User: A methionine on a helix of a sterol-binding protein from Gammaproteobacteria lies where all three binding loops of my nanobody meet.

The target is: MTTQELIDALIPAVDKFGGFPSSVKFKIGDASVIHVHNKEVVAEDKDASCTITMSLDTMKEIMAGETDAMSAVMEGDVEVEGDTSVAVSVQGLF

The starting nanobody is: QVQLQESGGGLVQAGGSLRLSCTTSGFIFSLYSLSWFRQAPGEEREFVGAIRPYGGRTYYADSVKGRFTISRDNAKNTFYLQMNSLKTEDTAVYYCAAFSIFASRLNSPDGALYWGQGTQVTVSS

Here is the predicted structure of the unmutated complex.
């Protein structure tokens, strides 16, 4: 699974949600960094109001329904840094 | 362009079986959840069941548990709904719908990103 594949899957979800007025950065595994601001979804490691970090395995478990995003945050498998009020708005992607 | 196309609908007698397919293109199949919904005339869309990616969990409405089975074939970009022990109340247009990579509520039509056009299933007594 490549960073571009993740971006391509995120774009319609971000569009349906209506975009993020505050920027969010997703760091997934060792290789995927995705920056989202408004409706732009790009593979750039630039500053964001909120950074959400997880392993690739954690992302796959959430996608498979073996865990959920809130449980993963509470267990420390998903890290949220920066403006946590922005992280609550990310719930629309979930 | 993303497309979902249902097939396999038709007329079947009560107690019979039917298998629906949802063939997909234009997105990374392994990254999406699929839900099956159905709609009888004059009714709202009703959740039938869902399957998550990566060999993930399946979910079913109580009305179909034990009779219907959802599966996916990632090599063929295809979702299946195996319907056994069909009843006349299973008569409906069946839709497949694709959900975002992290979607948690697969039983709500409002969360669907893409819809198929539907296939008619008619169960006669």
């Amino acid at each position: 699974m490549t960073t571009q594949e993740l971006i391509d899957a995120l774009i319609p979800a971000v569009d349906k949600f209506g975009g993020f007025p505050s920027s969010v950065k997703f760091k997934i595994g060792d290789a995927s960094v995705i920056h989202v601001h408004n409706k732009e979804v790009v593979a750039e490691d630039k500053d964001a109001s909120c950074t959400i970090t997880m392993s690739l395995d954690t992302m796959k478990e959430i996608m498979a329904g073996e865990t959920d995003a809130m449980s993963a945050v509470m267990e420390g498998d998903v890290e949220v840094e920066g403006d946590t009020s922005v992280a609550v708005s990310v719930q629309g992607l979930f | 362009q993303v497309q979902l196309q249902e097939s396999g609908g038709g007329l079947v007698q009560a107690g019979g079986s039917l298998r629906l397919s949802c063939t997909t293109s234009g997105f990374i199949f392994s990254l999406y959840s699929l839900s099956w919904f159905r709609q009888a005339p004059g009714e709202e869309r009703e959740f039938v069941g869902a399957i998550r990616p990566y060999g993930g969990r399946t979910y079913y409405a109580d009305s179909v548990k034990g009779r219907f089975t959802i599966s996916r074939d990632n090599a063929k970009n295809t979702f299946y709904l195996q319907m056994n022990s069909l009843k006349t109340e299973d008569t409906a247009v069946y839709y497949c719908a694709a959900f975002s990579i992290f979607a948690s509520r697969l039983n709500s039509p409002d969360g669907a990103l893409y819809w198929g056009q539907g296939t008619q299933v008619t169960v006669s007594s």

Expert: That is the target's Met63, numbering sequentially along each chain, with no antibody scheme. Every structure and binding effect here comes from computation, and none from measurement.

User: Would p.Arg57Asn in the nanobody tighten or loosen its grip on the target?

Expert: Loosen it, the prediction says. In CDR2, Arg57 makes a backbone-to-backbone hydrogen bond with target Ala64. The asparagine design cannot be placed reliably, so contacts don't explain the loss. The start remains our reference, the best design so far.

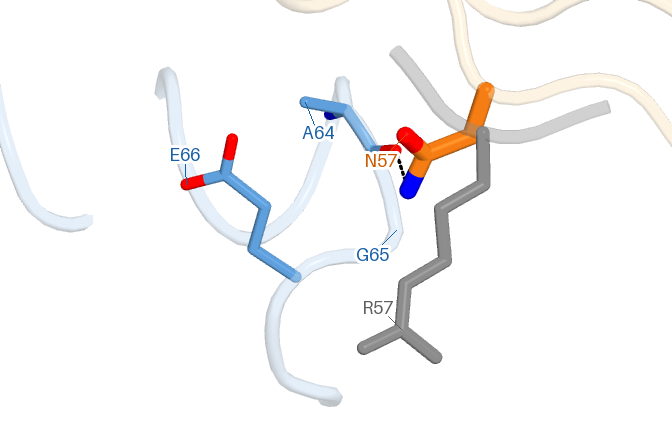
The p.Arg57Asn site, with the old side chain gray, the new one orange, and target Ala64, Gly65 and Glu66 blue. In every panel, a dashed line is a polar contact in that particular model; the discussion ignores those that don't recur across predictions.

User: Is p.Ile28Thr an upgrade over the reference?

Expert: Yes, a large predicted upgrade, and it becomes the reference. Both residues rest against target Glu5 from CDR1. A small polar side chain may suit that charged neighbor better than a purely greasy one.

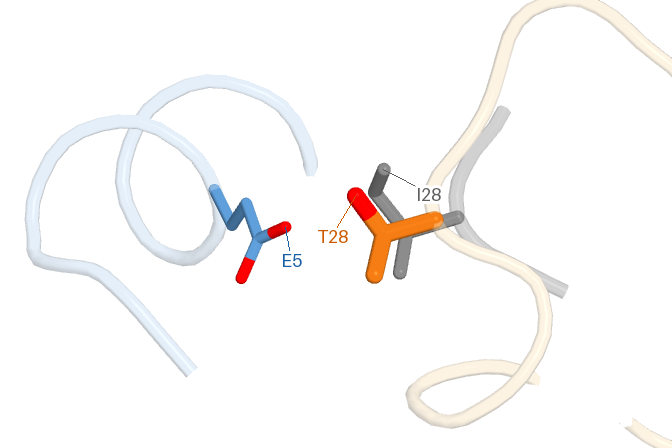
The p.Ile28Thr mutation beside target Glu5.

User: Does p.Phe102Glu tend to improve or spoil binding?

Expert: It is predicted to spoil it badly. In CDR3, Phe102 nestles among target Leu10, Met59, Met63 and Phe94, whereas the glutamate design finds no dependable placement. Burying a charge in that hydrophobic patch is probably costly.

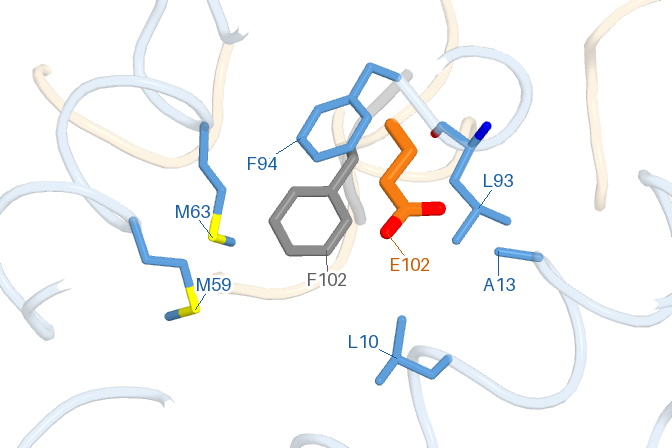
The p.Phe102Glu design laid onto the reference pose, with target Leu10, Met59, Met63 and Phe94.

User: Does the p.Tyr32Phe design bind more tightly than the reference?

Expert: No, modelled binding is far weaker. This CDR1 ring keeps target Ala9 and adds Pro12. However, binder Arg52 loses its hydrogen bond to the target's Met63 backbone, and binder Ser100 and Phe102 come away from target Ala13 and Met63, respectively. The hydroxyl may help seat the loops.

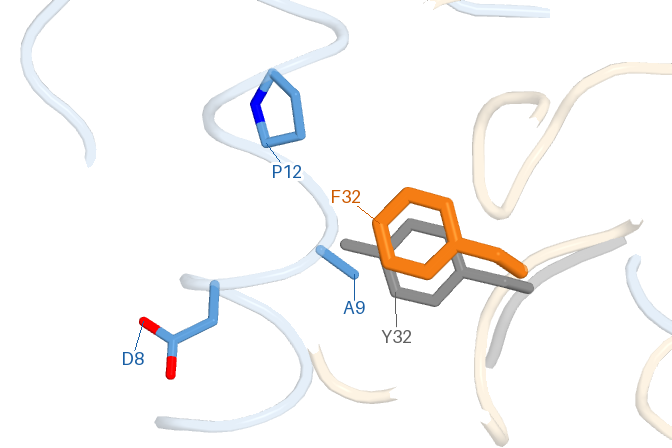
The p.Tyr32Phe mutation near target Asp8, Ala9 and Pro12.

User: Would p.Phe102Met leave the nanobody binding any differently?

Expert: No, essentially no differently in the model. Methionine keeps target Phe94 but gives up the ring's contacts with Leu10, Met59 and Met63. Given the glutamate result, hydrophobic character seems to matter more than the ring itself. The reference keeps Phe102.

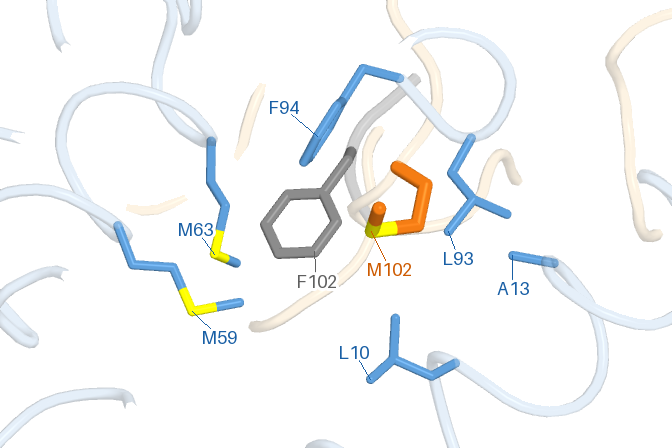
The p.Phe102Met mutation among target Leu10, Met59, Met63 and Phe94.

User: Does p.Arg57Thr compromise binding?

Expert: No, it is predicted to match the reference, which stays. Arginine bonds to the backbones of target Ala64 and Gly65, and threonine only to that of Ala64. Binder Thr28 and Ser100 also lose touch with target Glu5 and Ala13. A long, positive side chain appears dispensable here.

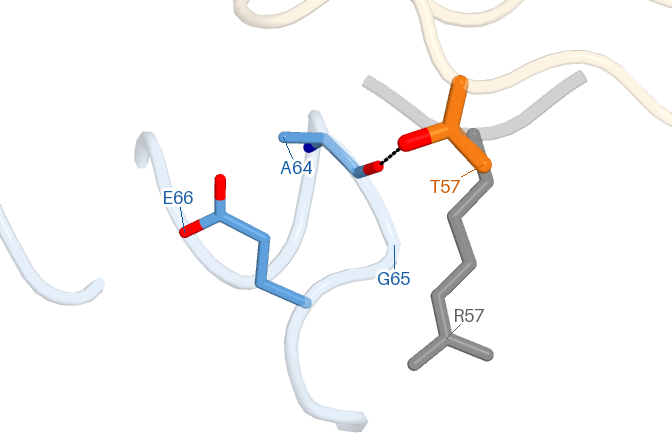
The p.Arg57Thr mutation beside target Ala64, Gly65 and Glu66.

User: Would p.Asn107Ser tighten or loosen the grip?

Expert: Neither, by the prediction. Both asparagine and serine lack a lasting target contact at this CDR3 position, so the swap plausibly has little to act on. Asn107 stays.

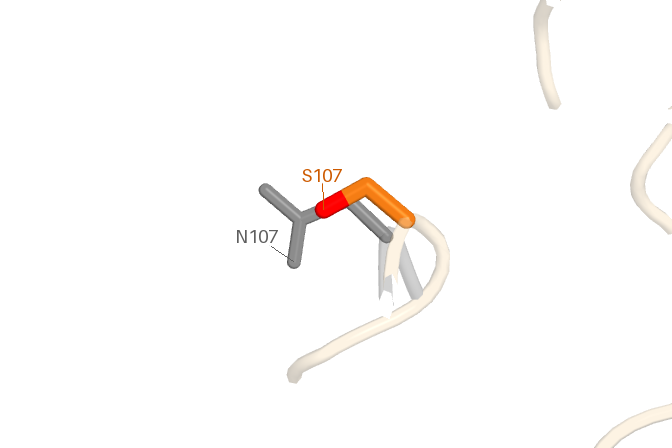
The p.Asn107Ser mutation, with no target residue close enough to draw.

User: Is p.Ile101Arg an upgrade for binding?

Expert: No, it's a steep computed downgrade. Ile101 in CDR3 presses against target Ala9, Leu10 and Met63, and with arginine no trustworthy arrangement emerges. A long, charged side chain probably fits this nonpolar surface poorly.

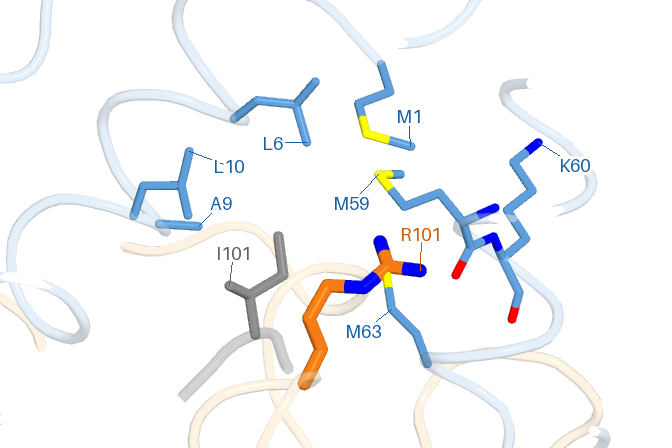
The p.Ile101Arg design laid onto the reference pose, with target Ala9, Leu10 and Met63.

User: Does p.Tyr54Phe tend to help or harm binding?

Expert: It is expected to help, and it joins Thr28 in the reference. Either CDR2 ring lies against target Lys60 and Met63. With the same partners, the gain may come from shedding a hydroxyl that is awkward beside methionine and the lysine's hydrocarbon stem.

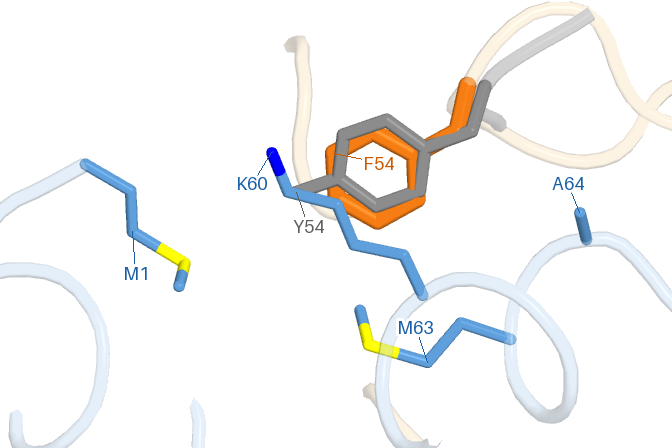
The p.Tyr54Phe mutation beside target Lys60 and Met63.

User: Does the p.Phe54Trp design hold the target more tightly than this reference?

Expert: No, predicted binding is weaker. Tryptophan meets target Lys60 and Met63 just as phenylalanine does, so contacts alone don't explain it. The larger ring, with its polar nitrogen, may fit less comfortably.

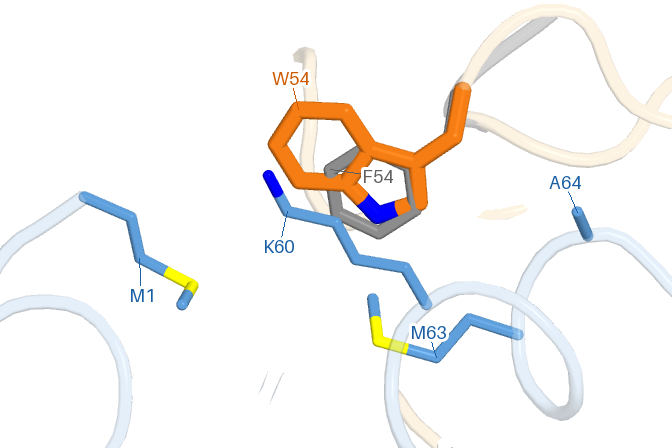
The p.Phe54Trp mutation beside target Lys60 and Met63.

User: Would p.Gly111Ala make any difference to binding?

Expert: Essentially none is predicted. Glycine and alanine both just graze target Lys16 from CDR3, so the added methyl seems to have room but little to do. Gly111 stays.

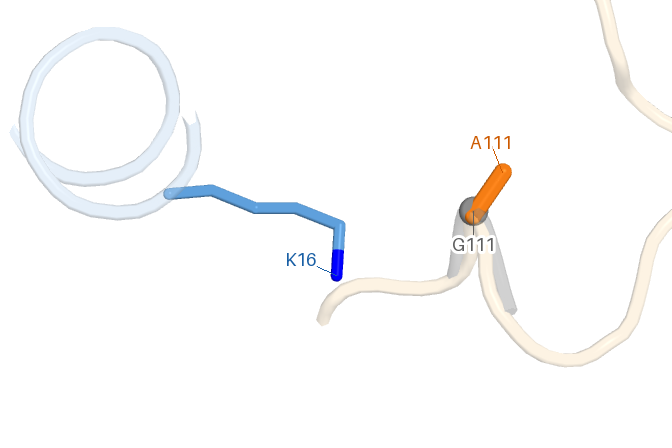
The p.Gly111Ala mutation near target Lys16.

User: Does p.Gly56Asp compromise binding relative to the reference?

Expert: Yes, in the model it does. Gly56 in CDR2 brushes target Ala64, while aspartate holds no stable contact. Binder Arg57 loses its hydrogen bonds to the backbones of target Ala64 and Gly65, and binder Ile101 leaves target Leu10. A side chain here may distort the loop.

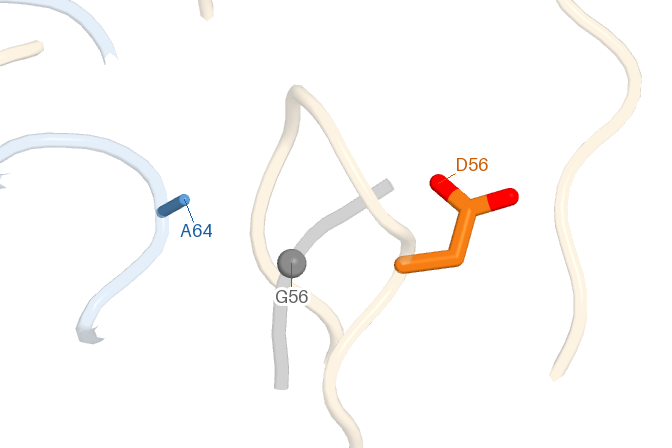
The p.Gly56Asp mutation near target Ala64.

User: Would p.Phe54Glu tighten or loosen the hold on the target?

Expert: Loosen it greatly, by the prediction. The ring's packing against target Lys60 and Met63 dwindles to a faint touch on Met63. Binder Arg52 loses its bond to that residue's backbone, and binder Thr28 and Ser100 lose their packing, although binder Ser104 gains a hydrogen bond to the target's Phe94 backbone. This spot apparently prefers a nonpolar face.

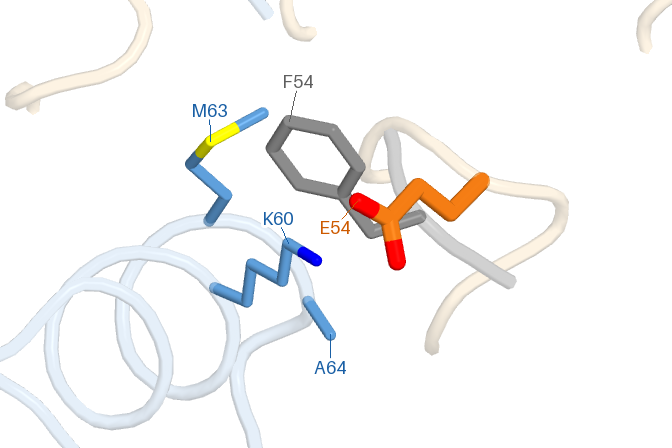
The p.Phe54Glu mutation with target Lys60, Met63 and Ala64.

User: Is p.Gly56Met an upgrade over the reference?

Expert: No, it's a large predicted downgrade. Glycine's light touch on target Ala64 disappears, as does binder Arg57's backbone bond to it. Since charged and hydrophobic replacements both fare poorly, the loop probably needs glycine's small size or backbone freedom.

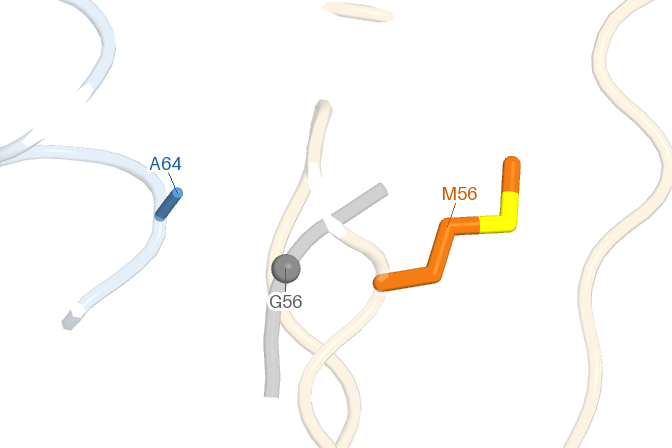
The p.Gly56Met mutation near target Ala64.

User: Does p.Asp110Ser tend to improve or spoil binding?

Expert: It seems to do neither in the model. This CDR3 position hydrogen-bonds to target Lys16 through its own backbone, which serine does too. That may be why the negative charge isn't missed. Asp110 stays.

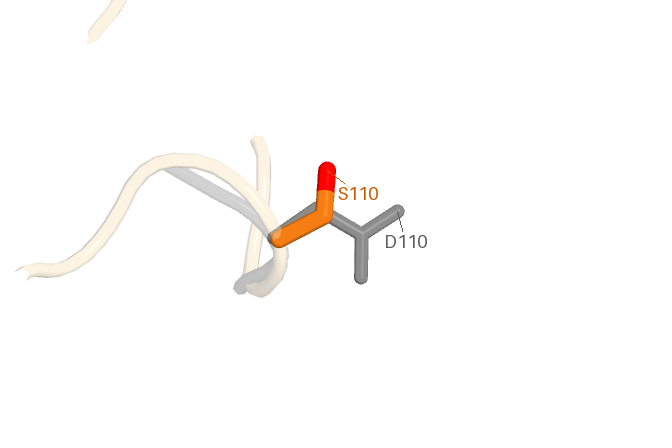
The p.Asp110Ser mutation, with no target residue drawn.

User: Does the p.Thr28Ile design bind more tightly, now that Phe54 is present?

Expert: No, computed binding is weaker. Isoleucine still leans on target Glu5, but binder Leu31 no longer does, while binder Ser104 gains a bond to the target's Phe94 backbone. This again suggests that a polar group is welcome beside the glutamate.

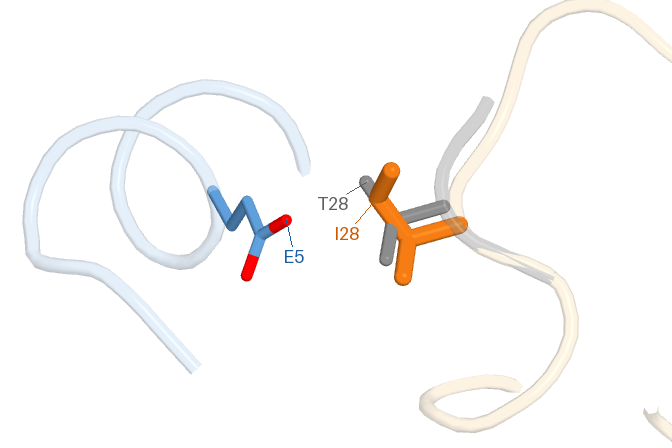
The p.Thr28Ile mutation beside target Glu5.

User: Would p.Ser100Ala leave the nanobody binding any differently?

Expert: Yes, more strongly in the prediction, making this design the reference. Both residues sit against target Ala13 from CDR3, and with alanine, binder Ser104 gains a hydrogen bond to the target's Phe94 backbone. A methyl probably suits the small nonpolar contact better than a hydroxyl that must shed water.

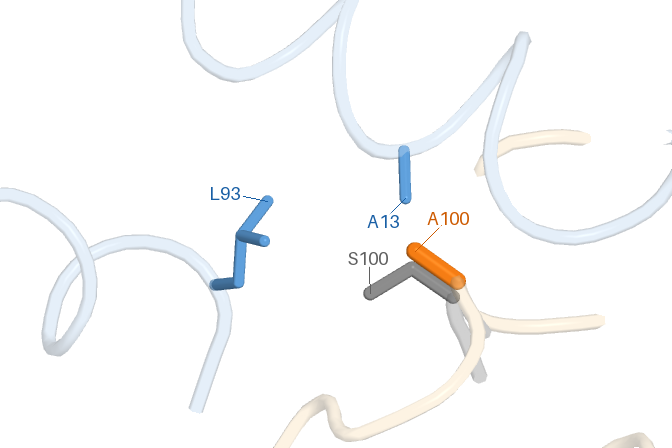
The p.Ser100Ala mutation beside target Ala13 and Leu93.

User: Does p.Thr28Lys compromise binding?

Expert: No, it is expected to match the reference, so Thr28 stays. Lysine keeps the contact with target Glu5 and adds a salt bridge, while binder Arg57 loses its bond to the target's Gly65 backbone. These may cancel, or the salt bridge may be worth little in water.

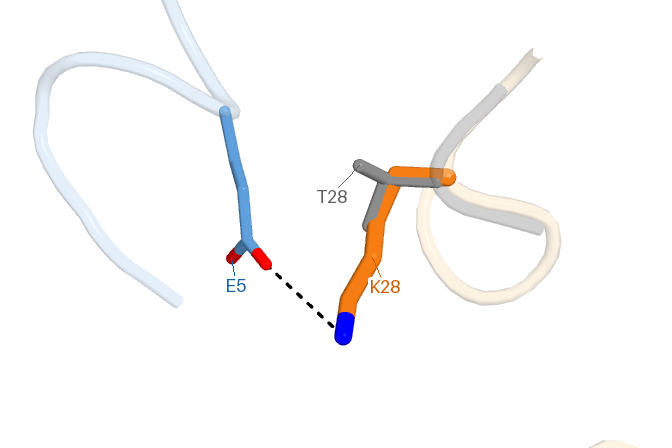
The p.Thr28Lys mutation beside target Glu5.

User: Which design comes out best overall?

Expert: The one carrying p.Ile28Thr, p.Tyr54Phe and p.Ser100Ala. It is predicted to bind far better than the start, with a confidently modelled interface.

Its sequence is: QVQLQESGGGLVQAGGSLRLSCTTSGFTFSLYSLSWFRQAPGEEREFVGAIRPFGGRTYYADSVKGRFTISRDNAKNTFYLQMNSLKTEDTAVYYCAAFAIFASRLNSPDGALYWGQGTQVTVSS

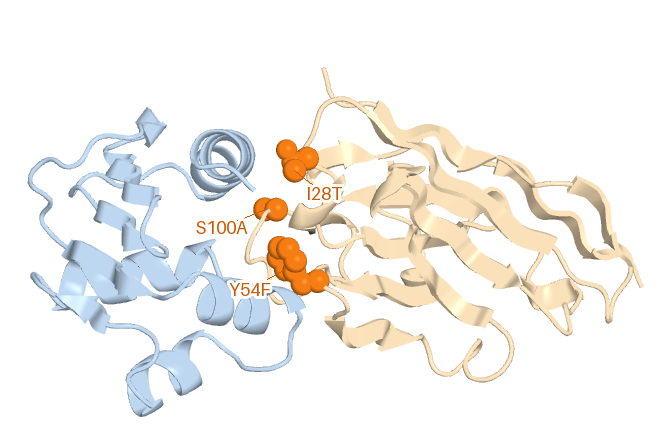
The whole final complex, with the target pale blue, the binder pale orange, and side chains that differ from the start as orange spheres.

User: What does this target want from a binder?

Expert: The predictions favor a hydrophobic center around target Met63 and Leu10, carried by binder Phe54, Ile101 and Phe102, with Ala100 against target Ala13. At binder position 54, phenylalanine is preferred to tyrosine or tryptophan, while 102 also accepts methionine. The charged residues tried at 54, 101 and 102 are all strongly disfavored.

Around that center, they favor keeping binder Tyr32 with its hydroxyl, and threonine or lysine over isoleucine at 28, facing target Glu5. They also favor glycine at binder position 56, and arginine or threonine over asparagine at 57, bonding to the target's Ala64 backbone. Binder positions 107, 110 and 111 tolerate the small substitutions tried, with no predicted gain.